# Tuning a nanobody against a Halanaerobium Rrf2 regulator

Target, a BadM/Rrf2 family transcriptional regulator from Halanaerobium: MEISSQARYGLRALMYIAASEGSQAIPLREIAEKQNISERYLEQLFAKLKKADLVKGIRGAHGGYLLNQSPEEITAADILKVLEGPVISEQGPEKISSEAEIYKKAAYELWNGLENLIFKHLAAITLADLSKRAAEIKANNSDGYIYHI

Starting nanobody (VHH): EVQVVESGGGLVQPGGSLRLSCAASGFTFDFSLAQIAWYRQAPGNQHERVAIISINGSGYYRDSVKGRFTISRDNAKNTGYLQMNSLKSEDTAVYYCATLLIRVRPYEPNERYWGQGTQVTVSS

Predicted starting complex, target first:
Amino acid sequence: MEISSQARYGLRALMYIAASEGSQAIPLREIAEKQNISERYLEQLFAKLKKADLVKGIRGAHGGYLLNQSPEEITAADILKVLEGPVISEQGPEKISSEAEIYKKAAYELWNGLENLIFKHLAAITLADLSKRAAEIKANNSDGYIYHI
Amino acid sequence: EVQVVESGGGLVQPGGSLRLSCAASGFTFDFSLAQIAWYRQAPGNQHERVAIISINGSGYYRDSVKGRFTISRDNAKNTGYLQMNSLKSEDTAVYYCATLLIRVRPYEPNERYWGQGTQVTVSS
Repeated sequence: MEISSQARYGLRALMYIAASEGSQAIPLREIAEKQNISERYLEQLFAKLKKADLVKGIRGAHGGYLLNQSPEEITAADILKVLEGPVISEQGPEKISSEAEIYKKAAYELWNGLENLIFKHLAAITLADLSKRAAEIKANNSDGYIYHI
Repeated sequence: EVQVVESGGGLVQPGGSLRLSCAASGFTFDFSLAQIAWYRQAPGNQHERVAIISINGSGYYRDSVKGRFTISRDNAKNTGYLQMNSLKSEDTAVYYCATLLIRVRPYEPNERYWGQGTQVTVSS
């Protein structure tokens, strides 16, 4: 199982917006520069995010994107549903008419159960949690320069 | 049907404390998959979120209430709480509990349920 580049880059872009602490829109060029992501690629990602109402676009010279919900409400599950969709997607048989369909149904239940656990885990983690963790990591790396006073 | 009911409001003097409760019920409602938030609205003001607690128990607060209010949850009782200490006249409002049920299946929308509100009045 592998998380797509869309999901990985989209998550980082949203974390960047969440960390910016203001009500000012963030232009995609700034995100592209700071996160080393192609601006053209971000345009594609943000089209999806805007359609799903996770972000809103602001027009004009000070334009860009804002989160359309607070970082404390947006979960990693919400983001992955938009950018990845099903992670382990296979529909189980609706009716069983062969021995192969018996095994397909049992295997589907296994994979569906795993997918539910993945999204349950992601639902417990918010964009605010991730931004808080990023700030902690930043602070810990800065603490490597201890001054004797 | 999913129901959300607030309780614990009332009249209190400045500096006082109140504890609000948010009880959820319903057979299709999995409280362990819900974020719980408290909102308030004073006359003439917009509806504002005061606090939210995530599924993992992390609490986030509006700056004006940090250090004074504490959000918590008891999933065994399907109940969220807002402990309000050091109350100020500016905290006077109707307080609403909202539960946001996070759907774990792809393409299912999250569902938000609101209570009817409970009045909190802080006055001398």

The site includes an acidic target loop at E72 and E73, a helix bearing D78 and K81, and a stretch from N116 to K132. Numbering runs sequentially along each chain and follows no antibody scheme. All structures and outcomes here are computed, with each design judged at its modelled interface and nothing measured.

Each trial alters the template, meaning the best design so far, beginning with the starting nanobody. Changes always name binder residues.

## Trial 1: S58T+Y60L+P106A

Q: Is S58T+Y60L+P106A worth synthesizing for tighter binding?

A: No, it is predicted to bind worse. In the template's CDR2, Y60 rests against target E72 and A128 and hydrogen-bonds to D129, which binder S58 only grazes. In CDR3, P106 lies against target G85, P86 and F119. The variant cannot be placed reliably. Losing the tyrosine or the proline ring could matter, but their effects are not separated.

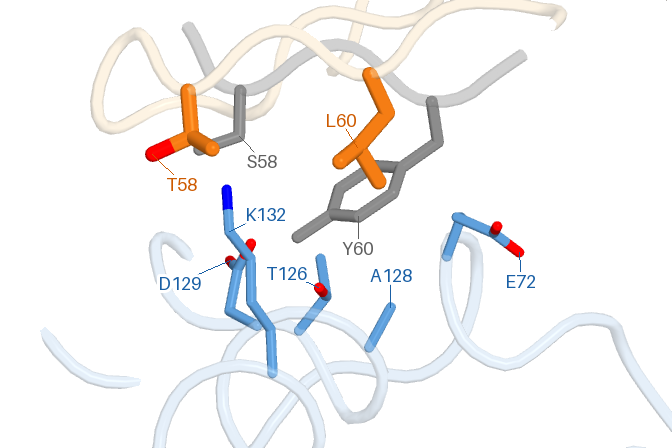
Y60L and S58T near target E72, A128 and D129, with old side chains gray, new ones orange and target residues blue. In every panel, a dashed line is a polar contact in that particular model; the discussion ignores those that don't recur across predictions.

## Trial 2: R112S

Q: Weaker or stronger: the binder with R112S?

A: Weaker, by prediction. R112 in CDR3 forms a salt bridge with target E73. The variant's position is uncertain, but short, neutral serine cannot supply that charge pairing, which probably explains the loss.

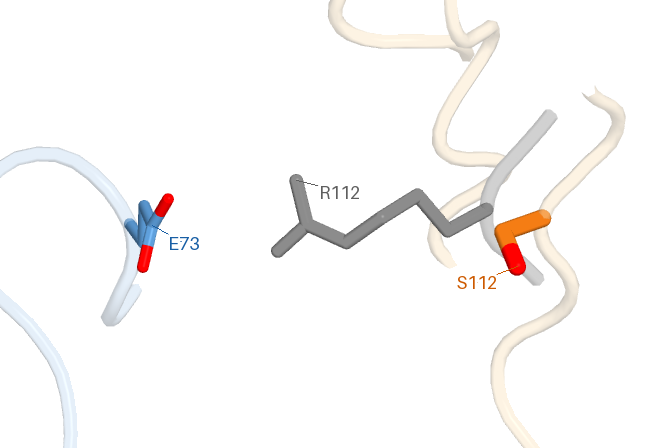
R112S beside target E73.

## Trial 3: N110S

Q: Is N110S worth pursuing for binding?

A: No, computed binding is worse. N110 in CDR3 hydrogen-bonds to target D78 and K81, and no dependable complex emerges with serine. Although polar, serine may lack the reach of an amide that both donates and accepts hydrogen bonds.

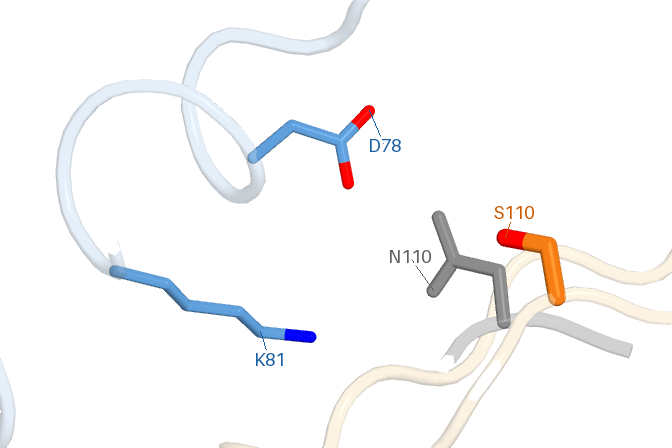
N110S with target D78 and K81.

## Trial 4: S54Y

Q: Does S54Y gain or lose affinity compared with the template?

A: It loses predicted affinity. S54 in CDR2 lightly brushes target A124, T126 and D129. Tyrosine may be too large for that space, though the variant's contacts remain unresolved.

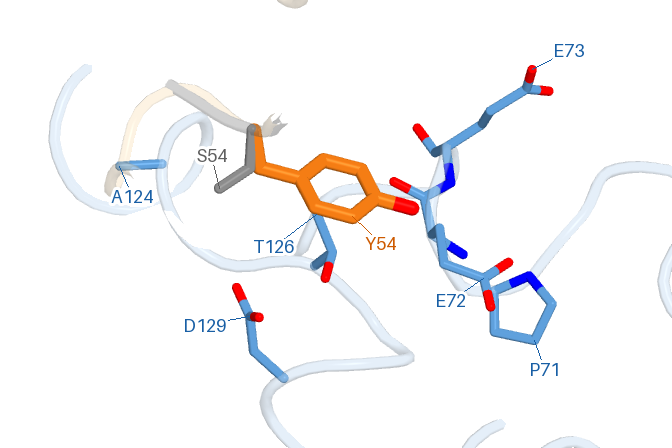
S54Y laid onto the template's pose, near target A124, T126 and D129.

## Trial 5: S54F

Q: If tighter binding is the goal, is S54F worth making?

A: No, it is expected to bind worse. Phenylalanine replaces the same small serine beside target A124, T126 and D129, and again the binder finds no clear placement. Since rings with and without a hydroxyl both lose, bulk is the likely problem.

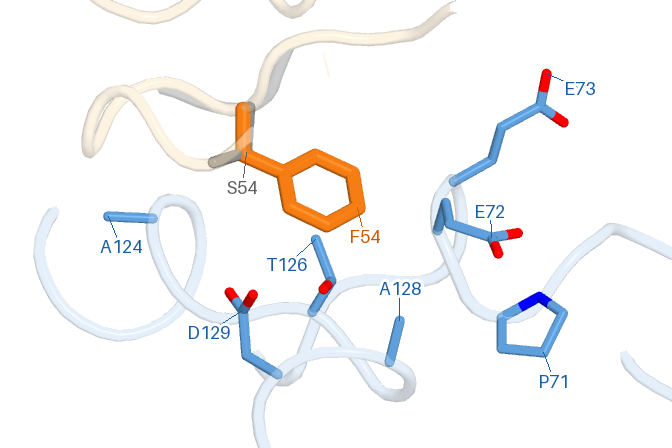
S54F overlaid on the template's pose, near target A124, T126 and D129.

## Trial 6: Y60L+R103K+P106A

Q: Weaker or stronger: the binder with Y60L+R103K+P106A?

A: Weaker in the prediction, with no trustworthy bound structure. R103 in CDR3 hydrogen-bonds to target K81 through its own backbone, which lysine could also do. Suspicion therefore falls on Y60L and P106A, shared with trial 1, although neither is isolated. The starting design remains the template.

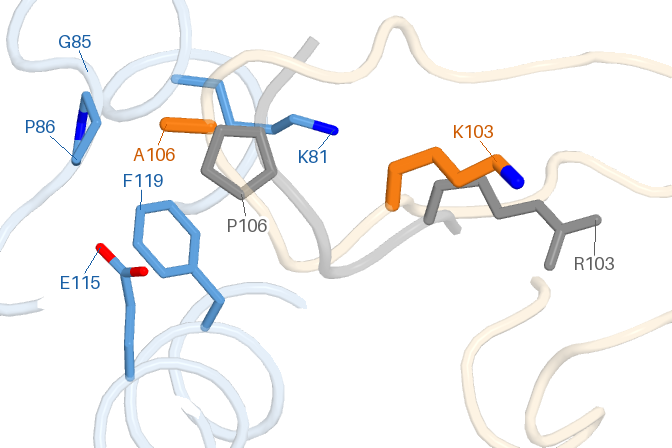
P106A and R103K with target K81, G85, P86 and F119.

## Trial 7: Q35I

Q: Is Q35I worth pursuing for binding?

A: Yes, it is predicted to bind far better and becomes the template. Q35 in CDR1 lies against target E73 and hydrogen-bonds to its backbone. Isoleucine gives up the bond but keeps the packing. Binder L100 now also meets E73, while binder Y107 eases away from target P86. A branched nonpolar side chain may fit against the glutamate's carbon stem better than a flexible amide, which is costly to remove from water.

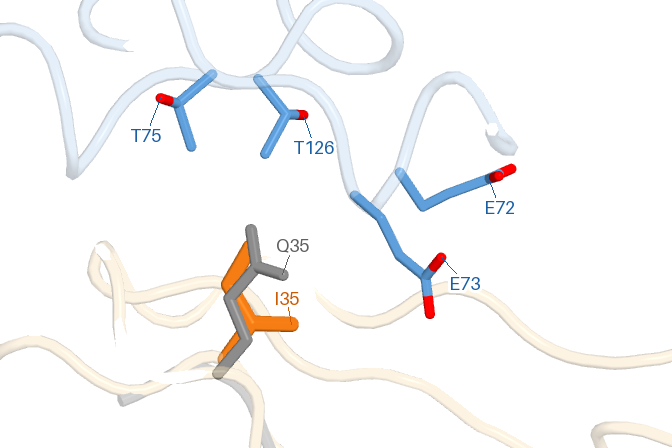
Q35I among target E72, E73, T75 and T126.

## Trial 8: I52K

Q: Does I52K gain or lose affinity relative to the template?

A: It loses a great deal of predicted affinity. I52 in CDR2 sits against target E72 and E73, and with lysine no reliable arrangement appears. A positive charge looks attractive beside glutamates, but this spot probably needs nonpolar packing and may bury the charge without a well-placed partner.

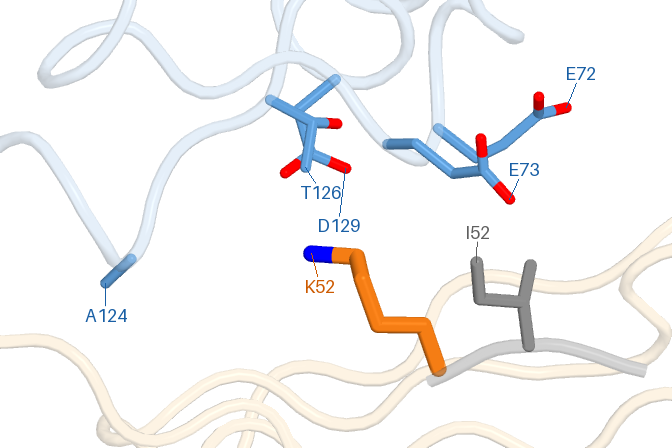
I52K near target E72, E73 and D129.

## Trial 9: Y60F

Q: Is Y60F worth synthesizing for tighter binding?

A: No, modelled binding is worse. Phenylalanine keeps the ring against target E72 and A128 but loses the hydrogen bonds to the side chain and backbone of target D129. Only the hydroxyl is removed, so those bonds appear to matter.

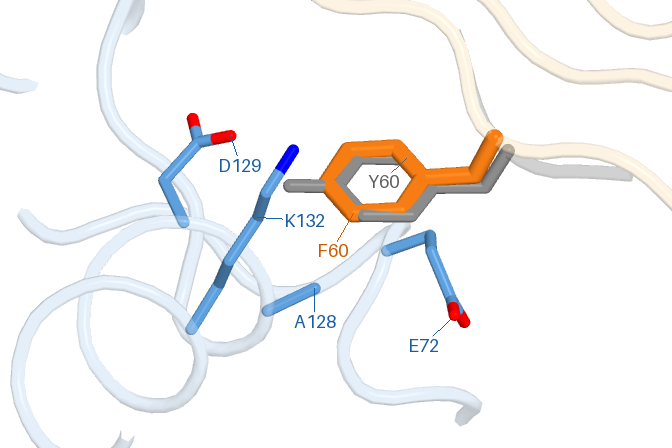
Y60F with target E72, A128, D129 and K132.

## Trial 10: V104I

Q: Weaker or stronger: the binder with V104I?

A: Stronger, by prediction, and V104I joins Q35I in the template. V104 in CDR3 nestles against target F119 and K120. Isoleucine retains these contacts and also reaches target N116, so its extra carbon plausibly covers more of the helix face.

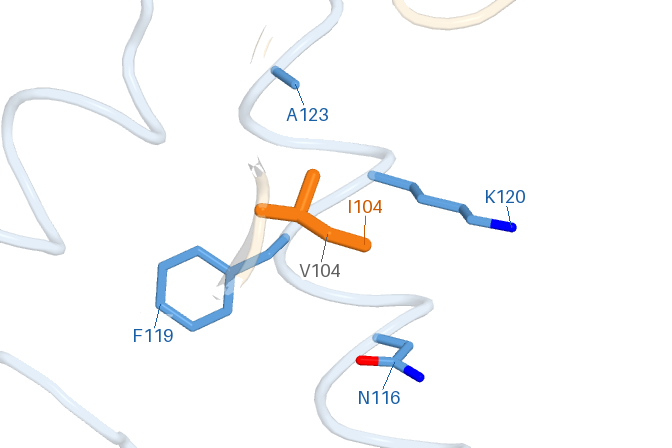
V104I against target N116, F119 and K120.

## Trial 11: I36V+L100R+Y107S

Q: Is I36V+L100R+Y107S worth pursuing for binding?

A: No, it is expected to bind far worse. I36 in CDR1 has no lasting target contact. In CDR3, L100 presses on target E73, and Y107 skims target K81 and P86. The variant's binding geometry is unclear. Replacing a packed leucine with long, charged arginine is a plausible cause, but the other changes may contribute.

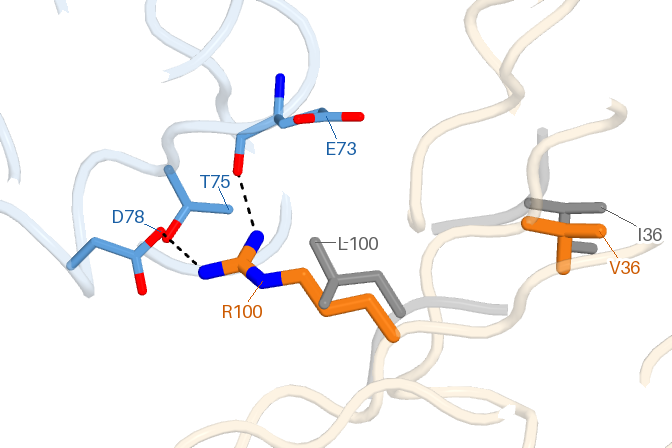
L100R and I36V with target E73, T75 and D78.

## Trial 12: Y107I

Q: Does Y107I gain or lose affinity against the template?

A: It loses computed affinity. Tyrosine makes only glancing contact with target K81 and P86, and isoleucine holds no steady contact at all. Binder I104 also loses its packing against target K120, suggesting that Y107 helps position CDR3.

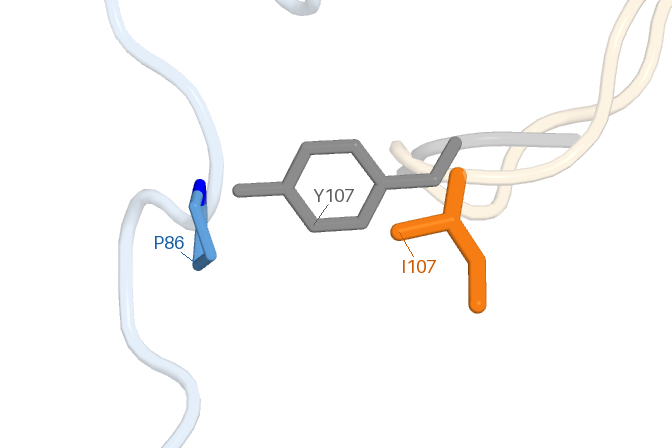
Y107I with target P86.

## Trial 13: I52K

Q: With V104I now in the template, is I52K worth making for tighter binding?

A: No, predicted binding is again far worse. Isoleucine's packing against target E72 and E73 gives way to an uncertain complex. The same result on both templates supports a preference for nonpolar packing here.

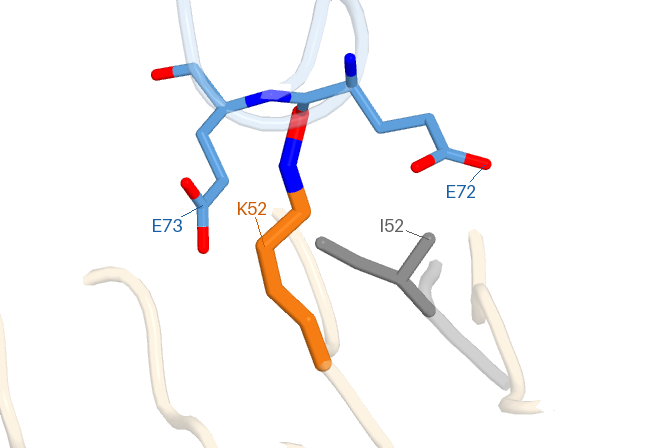
I52K beside target E72 and E73.

## Trial 14: I55Y

Q: Weaker or stronger: the binder with I55Y?

A: Much weaker, as modelled. I55 in CDR2 covers target A123 and A124, whose small side chains let it approach the helix closely. Tyrosine may crowd that fit, though there is no dependable structure to confirm it.

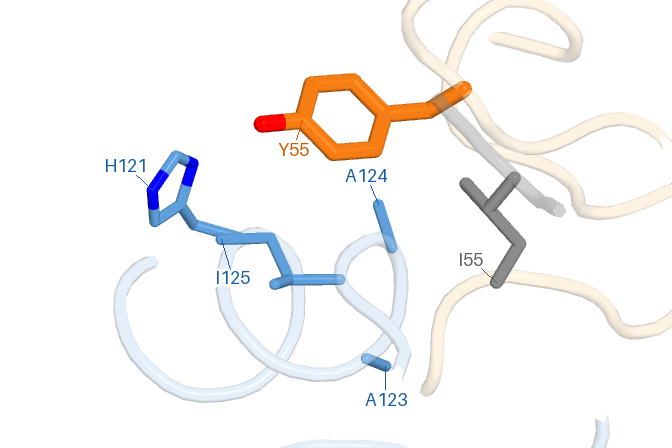
I55Y near target A123 and A124.

## Trial 15: I35V

Q: Is I35V worth pursuing for binding?

A: No, it is predicted to bind far worse. In this template, I35 has only light contact with target E72, E73, T75 and T126, and the valine variant has no settled placement. Removing a carbon may leave a gap, but these contacts do not explain so large a loss.

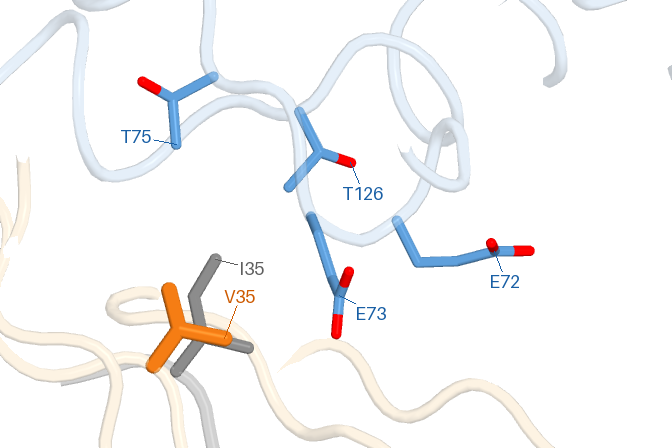
I35V among target E72, E73, T75 and T126.

## Trial 16: T28G+I36V+P109K

Q: Does T28G+I36V+P109K gain or lose affinity compared with the template?

A: It gains predicted affinity, and all three changes are kept. Positions 28 and 36 in CDR1 and 109 in CDR3 make no persistent target contact before or after. Elsewhere, the backbone of binder R105 gains a hydrogen bond to target K81, while framework R49 loses its salt bridge to target E73. The benefit may come from altered loop shape, and no single change can be credited.

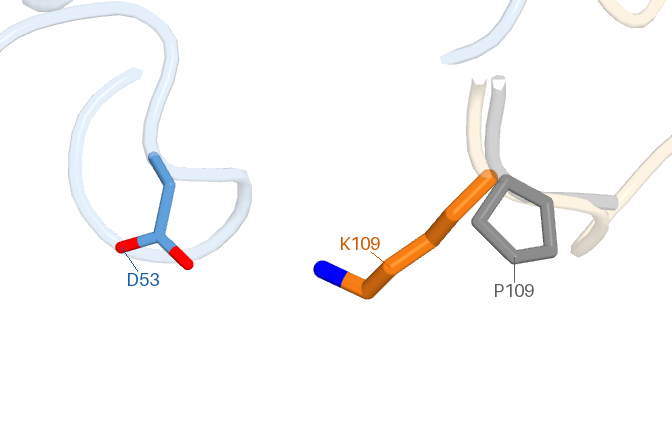
P109K with target D53.

## The resulting design

The best design carries T28G+Q35I+I36V+V104I+P109K. It is predicted to bind far better than the start, and its interface is modelled with confidence.

Final sequence: EVQVVESGGGLVQPGGSLRLSCAASGFGFDFSLAIVAWYRQAPGNQHERVAIISINGSGYYRDSVKGRFTISRDNAKNTGYLQMNSLKSEDTAVYYCATLLIRIRPYEKNERYWGQGTQVTVSS

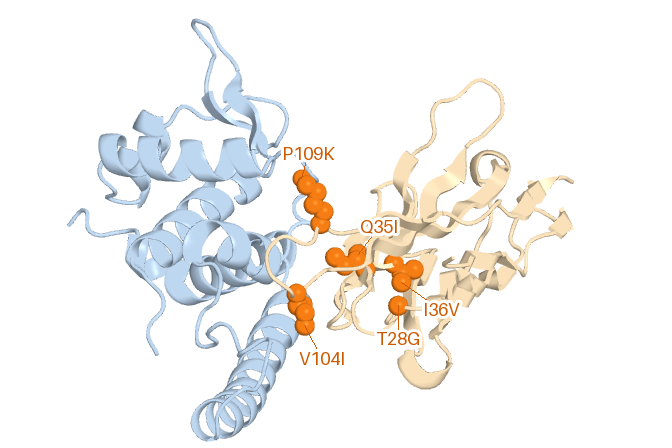
The whole final complex, with the target pale blue, the binder pale orange and side chains that differ from the start as orange spheres.

## What this target wants from a binder

At target E72 and E73, the predictions favor nonpolar packing from binder I35, I52 and L100, accompanied by salt bridges from R49 and R112. Isoleucine at 35 is strongly preferred over glutamine or valine, and lysine at 52 fares badly despite the nearby acids.

Around target A123 to D129, they favor a CDR2 with small S54, aliphatic I55 and a tyrosine at 60, hydroxyl included. Binder N56 and S58 add hydrogen bonds to target D129.

In CDR3, they favor isoleucine at 104 against target N116, F119 and K120, tyrosine at 107, and the N110 amide facing target D78. The backbones of binder R103, R105 and E108 engage target K81, so loop shape probably matters too.

For predicted binding, avoid aromatic bulk at binder positions 54 and 55, serine at 110 or 112, and isoleucine at 107. Treat Y60L, P106A and L100R with caution, since they appear only within combinations that lose.